Side-chain substitutions in a minibinder against a fungal ABM domain-containing protein

The binder covered a surface made of a helical stretch, the loop after it and a neighbouring strand. This surface belonged to an ABM domain-containing protein from the Hyaloscypha hepaticicola/Rhizoscyphus ericae species complex. All structures and changes in binding described here were predicted by computation, and none was observed experimentally.

Target sequence: MAQIASTCEAGTIITLNAWVDPSNCEKYLKLFEPIAAELRKHPENLFTAICVNPTDPGHIRIVHGWSKDSAWFFETFVNGNESFQSFNAETAPMWIKPRVIEHFDRYVEG

Starting binder, 90 residues: GELYAEVAPRGKDDYVLTVLDLETFYMKDVFFKLEKSESKTIVYFEDDKGKEKSVTVMRKPPGAKSSPPKMVKLSDGKSKSNGDFDVKLN

Backbone model:
């Protein structure tokens, strides 16, 4: 009998929404480009998408998927990663409101 | 719990407290102010279950060495160095 108990084997989707003054949107994106490149080098990274909201200038959404679960992602990147810490410190003055960071179990069709 | 936090400046007297709970993988930014005349403030946030928690953010004494800002573990109840501040979970 098949067990549908664990989605952590399928990995996670992480979303980050940031809101910056529209005049800083390009700068924010340029600062994030090397972070995205670093993420994509990891074999666990399934994709990394950098999105801008066409109807809300300055609203940026990063969507990235991983073959490992959220615990692995947060322990690997959010706690102790110097590149993320430097990026956050440099961009914090640009944030016009608190970021929204969410994680979801990845659903794999089939 | 596995509660971590860091404090970063946003501008003059403006800061952000970023809280990470590694037990529930909840991450939240909380903007707060600390004027130059103030030596400390209490920053409140809600955890992933809606329960209010707070962190005391305190300026280091004049002349004290600044540390690099980074996520520091607060769940042991001890005061931790974070940039120009000491931070403690209440």
């Amino acid at each position: 009998m098949a067990q549908i108990a664990s989605t952590c084997e399928a990995g996670t989707i992480i979303t980050l929404n940031a809101w910056v003054d529209p005049s800083n949107c390009e700068k924010y994106l340029k600062l994030f480009e090397p972070i995205a490149a670093e993420l994509r080098k990891h074999p666990e990274n399934l994709f990394t998408a950098i999105c801008v909201n066409p109807t809300d200038p300055g609203h940026i959404r990063i969507v990235h998927g991983w073959s490992k679960d959220s615990a692995w992602f947060f322990e690997t990147f959010v706690n102790g990663n110097e590149s993320f810490q430097s990026f956050n410190a440099e961009t914090a003055p640009m944030w016009i409101k608190p970021r929204v960071i969410e994680h979801f179990d990845r659903y794999v069709e089939g | 719990g596995e509660l971590y936090a860091e404090v970063a400046p946003r501008g003059k007297d403006d800061y952000v407290l970023t809280v990470l709970d590694l037990e529930t993988f909840y991450m939240k930014d909380v903007f707060f102010k600390l004027e130059k005349s103030e030596s400390k403030t209490i920053v409140y946030f809600e955890d992933d279950k809606g329960k209010e928690k707070s962190v005391t953010v305190m300026r280091k004494p004049p002349g004290a060495k600044s540390s690099p800002p980074k996520m520091v573990k607060l769940s042991d109840g001890k005061s931790k160095s974070n940039g120009d501040f000491d931070v403690k979970l209440n």

The starting binder presented three strands and a loop to the target. On strand 1, Tyr4 touched target Asn79, and Arg10 reached target Ala92 and Trp95. Val16 on strand 2 also met Trp95, while Leu20 and the loop residue Leu22 lay against the helix bearing target Phe74. Along strand 3, Phe25, Met27, Asp29 and Phe31 spanned the target from Ser70 and His103 to the loop from Trp95 to Arg99. The starting design served as the first running best.

Round 1. L22F left the design about level with the running best by the score. Leu22 had rested on target Phe74 and Glu75. The phenylalanine kept both contacts and also reached target Asn79, while binder Phe25 lost touch with target Ser70. The loop position apparently had room for a ring but drew no net benefit from it, and Leu22 was retained.

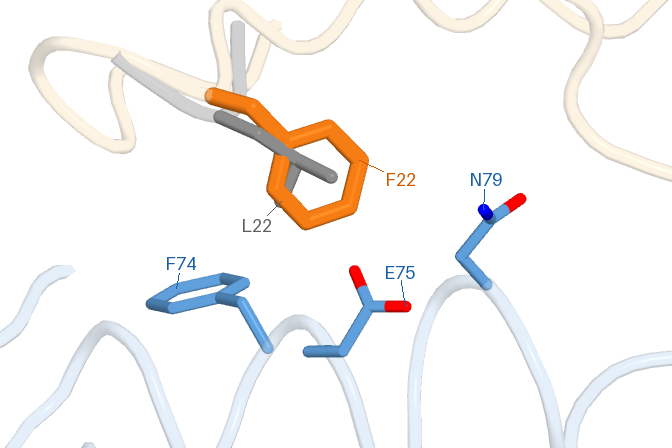
L22F with target Phe74, Glu75 and Asn79; in the close-ups, old side chains are gray, new ones orange and target residues blue. Only one of the repeated predictions is pictured each time, with dashes for its possible hydrogen bonds; some don't hold up in repeat predictions, and the text doesn't count them.

Round 2. With R10L, the design was expected to be a far weaker binder. Arg10 had packed against target Ala92 and donated a hydrogen bond to the backbone of Trp95. The variant could not be placed reliably on the target. Leucine is shorter and has no side-chain donor, so the loss of that bond was a plausible cause.

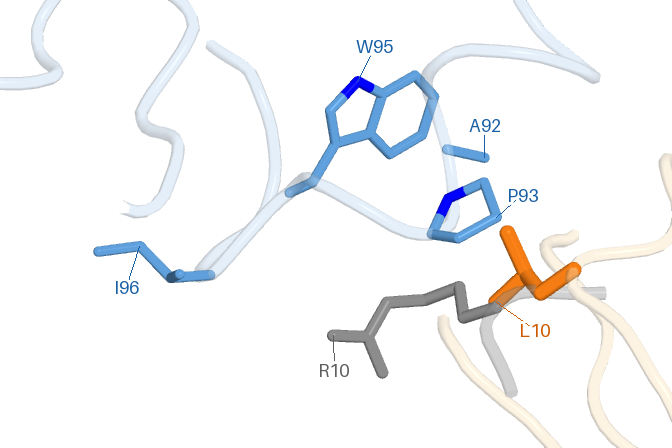
R10L with target Ala92, Pro93, Trp95 and Ile96.

Round 3. R10M, L20V, T24I and K70M together were far inferior by the score. Met10 lay against target Ala92 and Trp95 but lacked the hydrogen bond. The shorter Val20 gave up target Phe74 and Val78, and Ile24 lost the faint contact that threonine had made with target His103. Binder Met70 settled against target Gln85, which lysine had only grazed, and binder Phe25 exchanged target Ala71 for Ile101. The losses at positions 10 and 20 were both likely contributors, though their shares could not be separated.

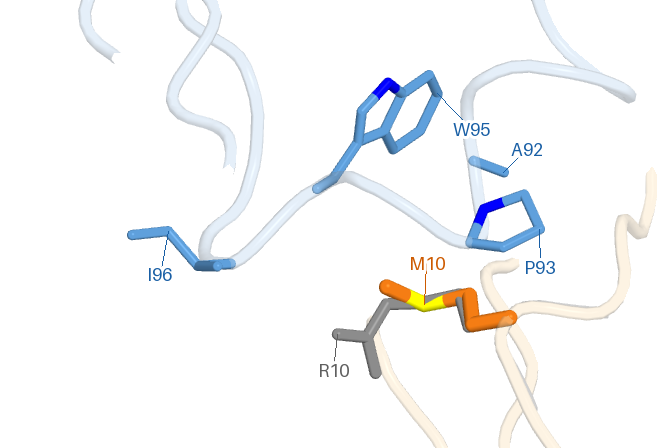
R10M with target Ala92, Pro93, Trp95 and Ile96.

Round 4. Combining R10V, L22T, F25L and D29L gave what was predicted to be a much weaker binder. No dependable model of the complex emerged. The substitutions shrank two side chains beside target Phe74 and removed the polar groups of Arg10 and Asp29. Asp29 had formed both a salt bridge with target Arg99 and a hydrogen bond to its backbone, neither of which a leucine side chain can make.

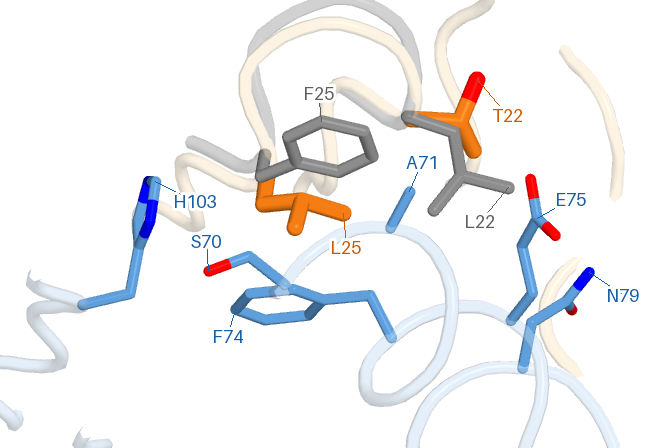
F25L and L22T, laid onto the earlier design's pose, with target Ser70, Ala71, Phe74, Glu75, Asn79 and His103.

Round 5. The variant carrying Y4F, V16Y, L22I and F31N was far inferior by the score. Its position on the target was uncertain, so new contacts could not be assigned. Phe31 had covered target Trp95, Ile96, Lys97 and Pro98, a broad patch that a small polar asparagine would fill poorly. Tyrosine might also have crowded Trp95 where Val16 had fitted. Neither explanation was tested apart from the subtler changes at positions 4 and 22.

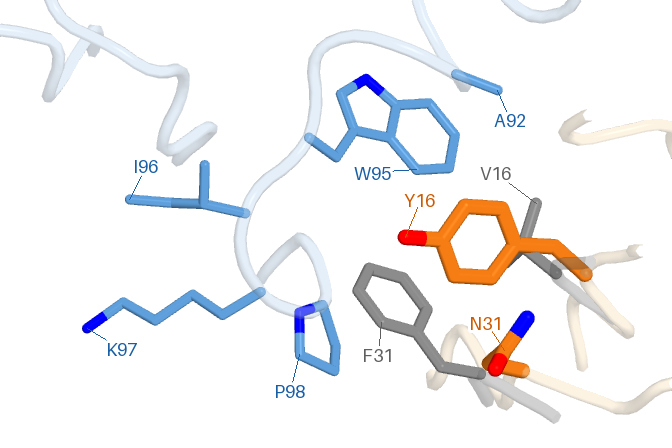
V16Y and F31N with target Ala92, Trp95, Ile96, Lys97 and Pro98.

Round 6. D29N alone was expected to make a far weaker binder. Asp29 had packed against target Pro98 and Arg99 and held the latter through both its backbone and its charged side chain. With asparagine, no arrangement of the complex was convincing. Because the amide is nearly the size of the carboxylate and can still form hydrogen bonds, the result pointed to the negative charge as the important feature.

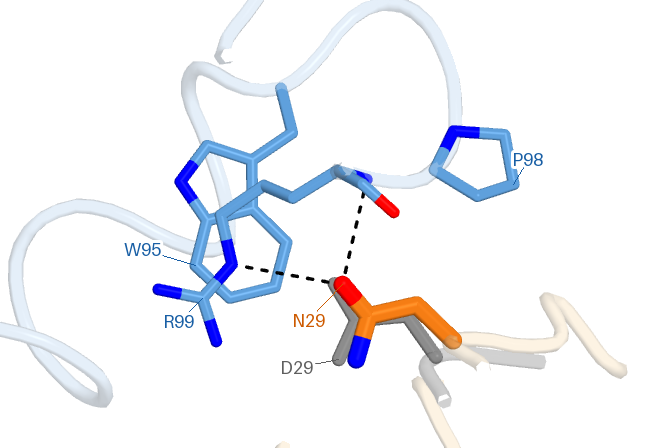
D29N with target Trp95, Pro98 and Arg99.

Round 7. By the score, R10I was greatly inferior to the running best. Isoleucine kept the contact with target Ala92 and added Pro93, but made no hydrogen bond to Trp95. Extra nonpolar packing on the helix seemed a poor replacement for arginine's link to the loop backbone.

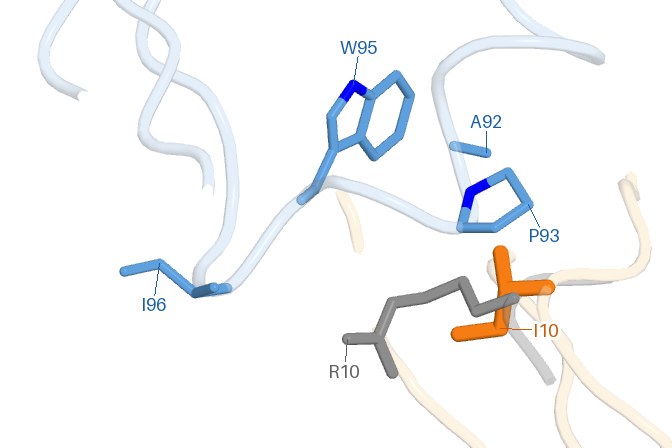
R10I with target Ala92, Pro93, Trp95 and Ile96.

Round 8. R10L, T18D, L20E and F31Y jointly produced a much weaker predicted binder, for which no trustworthy complex was obtained. Thr18 had only brushed target Arg99, whereas Leu20 had lain on target Phe74 and Val78, nonpolar neighbours ill suited to a glutamate. R10L had already caused a large drop by itself, so little could be concluded about the two acids or the hydroxyl added at position 31.

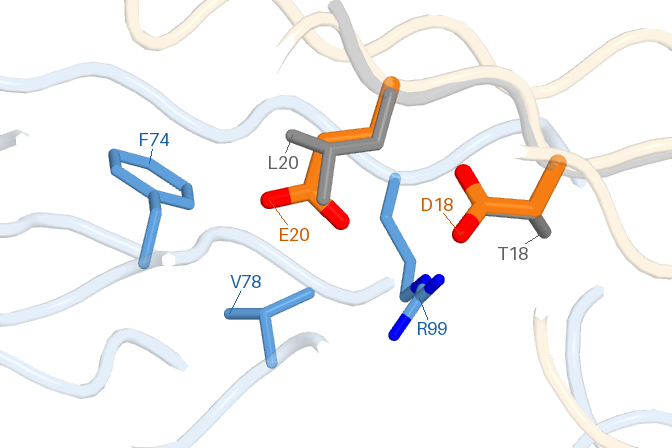
L20E and T18D, laid onto the earlier design's pose, with target Phe74, Val78 and Arg99.

Round 9. P9N made no appreciable difference by the score. Proline and asparagine alike only skimmed target Ala92 and Pro93, which suggested that this side chain contributed little to the interface. Pro9 was kept.

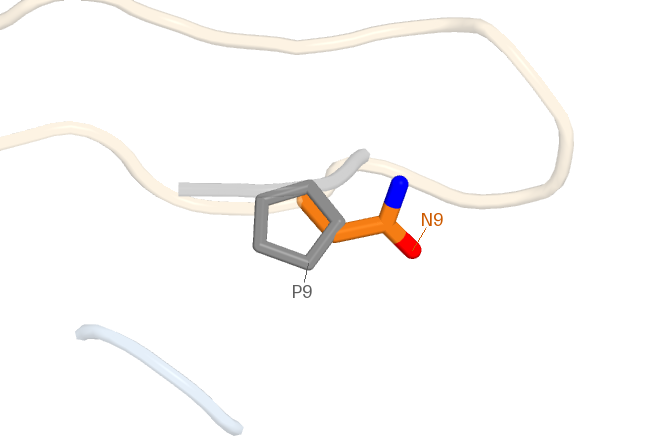
P9N, with no target residue close enough to be drawn.

Round 10. A far weaker binder was predicted for R10V. Valine still touched target Ala92 but could not make the hydrogen bond to Trp95, and binder Phe31 lost its contact with that tryptophan as well. Arg10 may therefore have helped to seat the neighbouring part of the binder against the target loop.

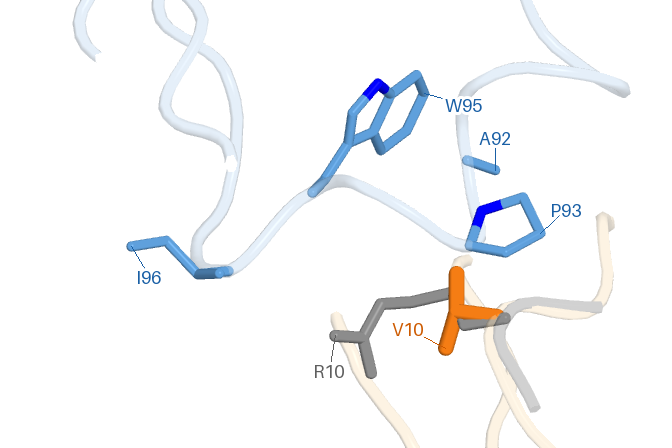
R10V with target Ala92, Pro93, Trp95 and Ile96.

Round 11. The set P9L, R10W, L22W and F25I proved far inferior by the score. The binder had no well-defined placement. The set replaced Arg10 once more, put a bulky indole where Leu22 had met target Phe74 and Glu75, and removed the ring that had spanned target Ser70, Ala71, Phe74 and His103. Earlier rounds made the loss of arginine a sufficient explanation, leaving the other effects unknown.

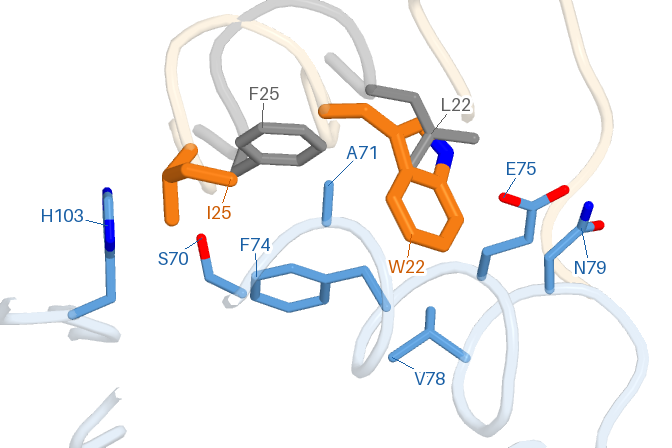
F25I and L22W with target Ser70, Ala71, Phe74, Glu75, Val78, Asn79 and His103.

Round 12. F25S was superior by the score and became the running best. Phenylalanine had simply packed against target Ser70, Ala71, Phe74 and His103. Serine stayed in contact with Ser70, Phe74 and His103 while forming hydrogen bonds to Ser70 and to the backbone of Ala71. Binder Met27 also gained contact with target Phe74. A small hydroxyl apparently suited this spot because it could pair with polar groups that the ring had only covered.

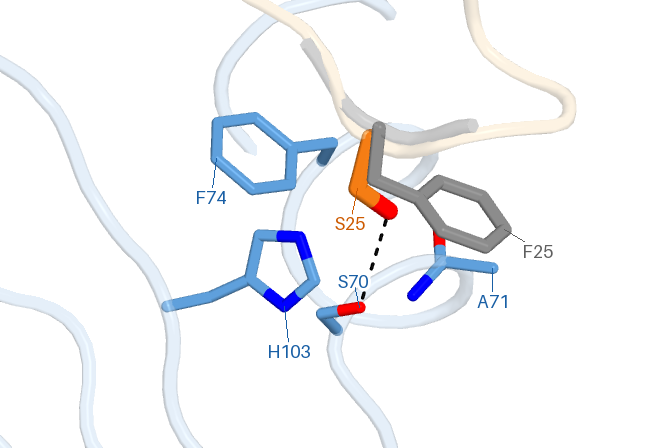
F25S with target Ser70, Ala71, Phe74 and His103.

Round 13. Introduced into the Ser25 design, E6R, L20S, L22V and D29T were expected to give a much weaker binder. The modelled complex was unreliable. Glu6 had been marginal, near target Gln85 and Ala89, but the other substitutions reduced the nonpolar cover over target Phe74 and removed the charge facing target Arg99. The latter loss echoed round 6, although it was not isolated here.

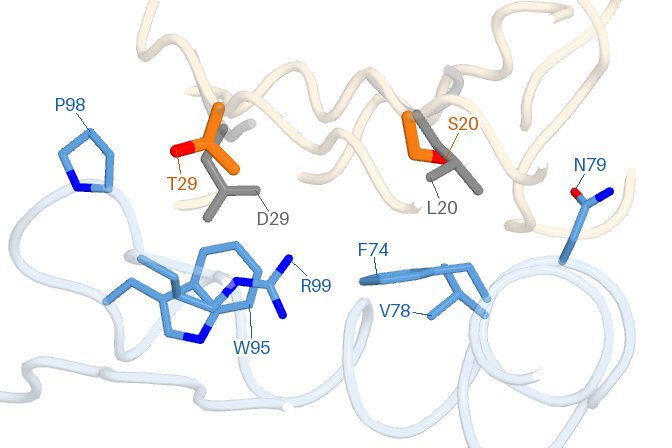
D29T and L20S, laid onto the earlier design's pose, with target Phe74, Val78, Asn79, Trp95, Pro98 and Arg99.

Round 14. L20F was inferior to the running best by the score. Leucine had touched both target Phe74 and Val78, whereas phenylalanine touched only Phe74. Binder Tyr4 moved from target Asn79 to Phe74, binder Met71 also reached Phe74, and Leu22 exchanged target Glu75 for Ala71. Ser25 lost its packing against target Ser70. Among these neighbours, the larger ring seemed to rearrange the interface more than it filled it, and Leu20 stayed.

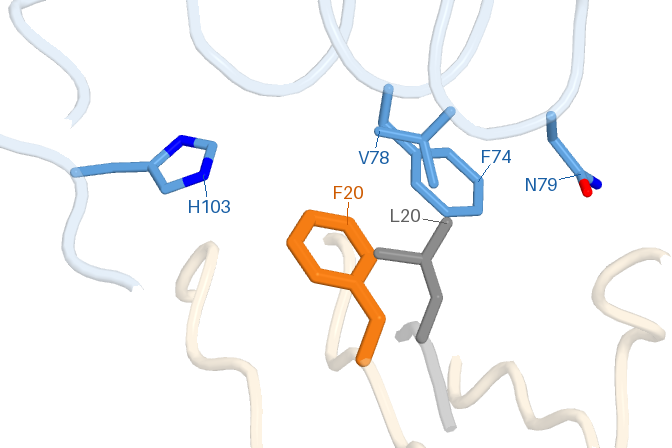
L20F with target Phe74, Val78, Asn79 and His103.

Round 15. Predicted binding was essentially unchanged by S67T. Neither side chain at this binder loop position made a lasting contact with the target, and the substitution was not adopted.

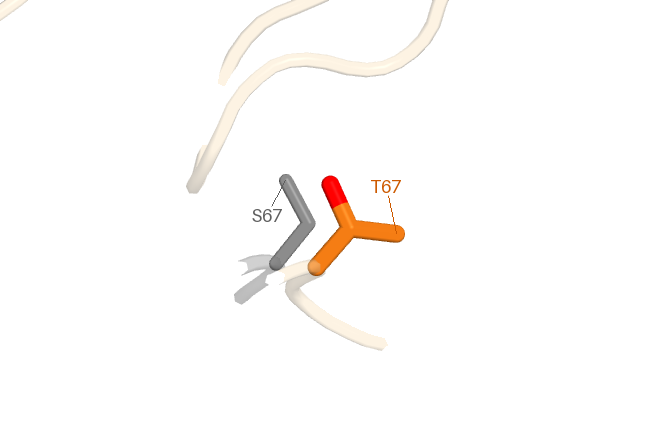
S67T, with no target residue close enough to be drawn.

Round 16. S25M was expected to be a weaker binder than the running best. Methionine packed on target Ser70, Ala71, Phe74 and His103, much as phenylalanine had, and its backbone formed a hydrogen bond to His103. Both of serine's hydrogen bonds were lost, however, as was a contact between binder Asp29 and target Trp95. The comparison supported the view that the hydroxyl mattered more here than bulk.

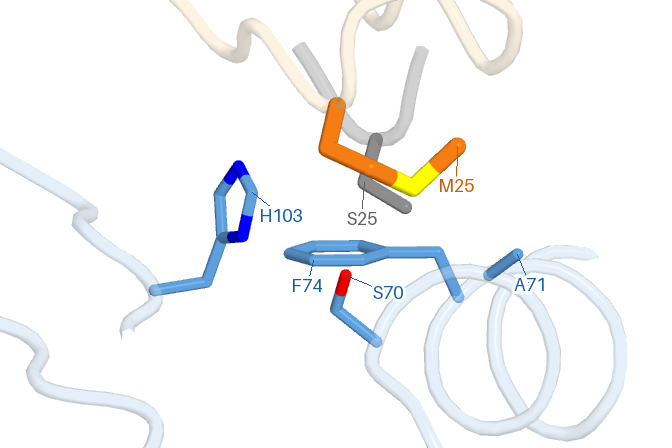
S25M with target Ser70, Ala71, Phe74 and His103.

Round 17. R10V, this time alongside Ser25, was again far inferior by the score. Valine retained only the contact with target Ala92, and binder Asp29 no longer touched target Trp95. The gain at position 25 had evidently not made arginine's bond to the loop dispensable.

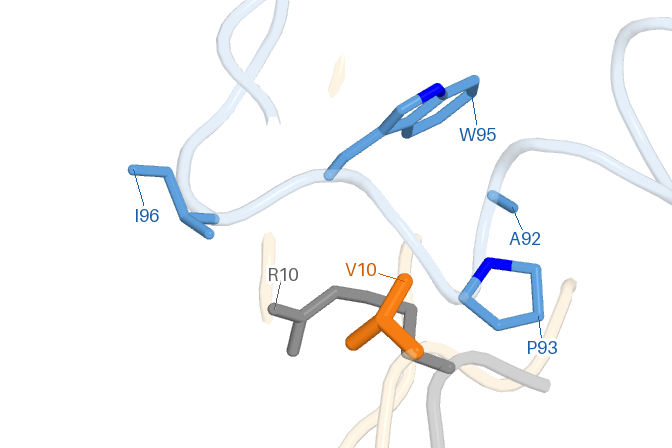
R10V with target Ala92, Pro93, Trp95 and Ile96.

Round 18. A8L, L20F, M27F and E52T together were expected to give a stronger binder, and all four entered the running best. Ala8 had scarcely reached target Ala89 and Ala92, but leucine packed on both and on Asn88. Phe20 kept target Phe74 and traded Val78 for His103. Phe27 kept target Ile101, left Phe74 and Val78, and met Arg99, which also gained a hydrogen bond from binder Thr18. Position 52 stayed clear of the target, and Tyr4, Leu22 and Ser25 shifted as in round 14. Since L20F alone had been inferior, its companions either outweighed its cost or gave the ring a better setting. No one of them could be credited.

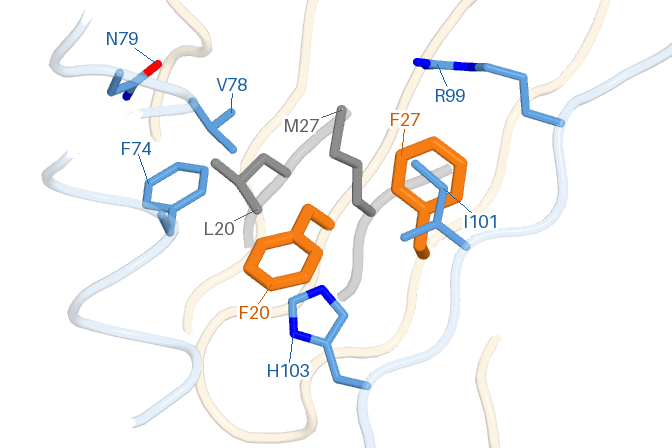
M27F and L20F with target Phe74, Val78, Asn79, Arg99, Ile101 and His103.

The best design overall carried A8L, L20F, F25S, M27F and E52T. It was far superior to the start by the score, and its interface was modelled with confidence. In that model, binder Lys70 packed on target Asn79, while binder Met71 lay on target Phe74 and Val78 and made a backbone hydrogen bond to Asn79.

Final binder: GELYAEVLPRGKDDYVLTVFDLETSYFKDVFFKLEKSESKTIVYFEDDKGKTKSVTVMRKPPGAKSSPPKMVKLSDGKSKSNGDFDVKLN

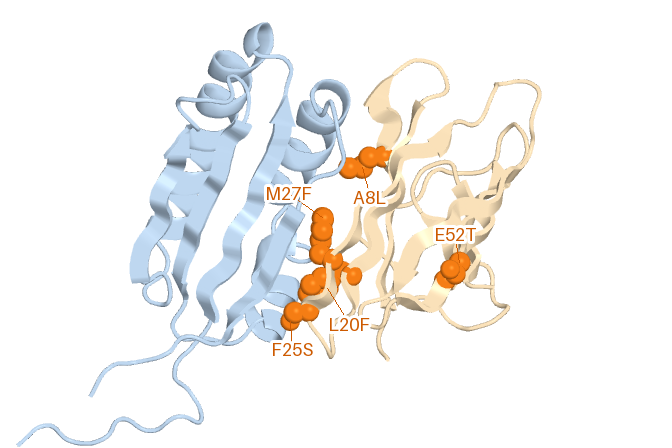
The final complex, with the target pale blue, the binder pale orange and side chains that differ from the start as orange spheres.

The predictions favored a binder with polar anchors around a nonpolar centre. The best-supported anchors were arginine at position 10, bonded to the backbone of target Trp95, aspartate at 29, paired with target Arg99, and serine at 25, bonded to target Ser70. Between them, Tyr4, Phe20, Leu22 and Met71 of the binder covered target Phe74, while Val16 and Phe31 lay on the Trp95 loop. Leu8 against the target helix and Phe27 against target Arg99 and Ile101 were favored only as part of a combination. The changes to avoid were an aliphatic side chain at position 10, loss of the charge at 29, a bulky nonpolar group at 25, and phenylalanine at 20 without accompanying changes.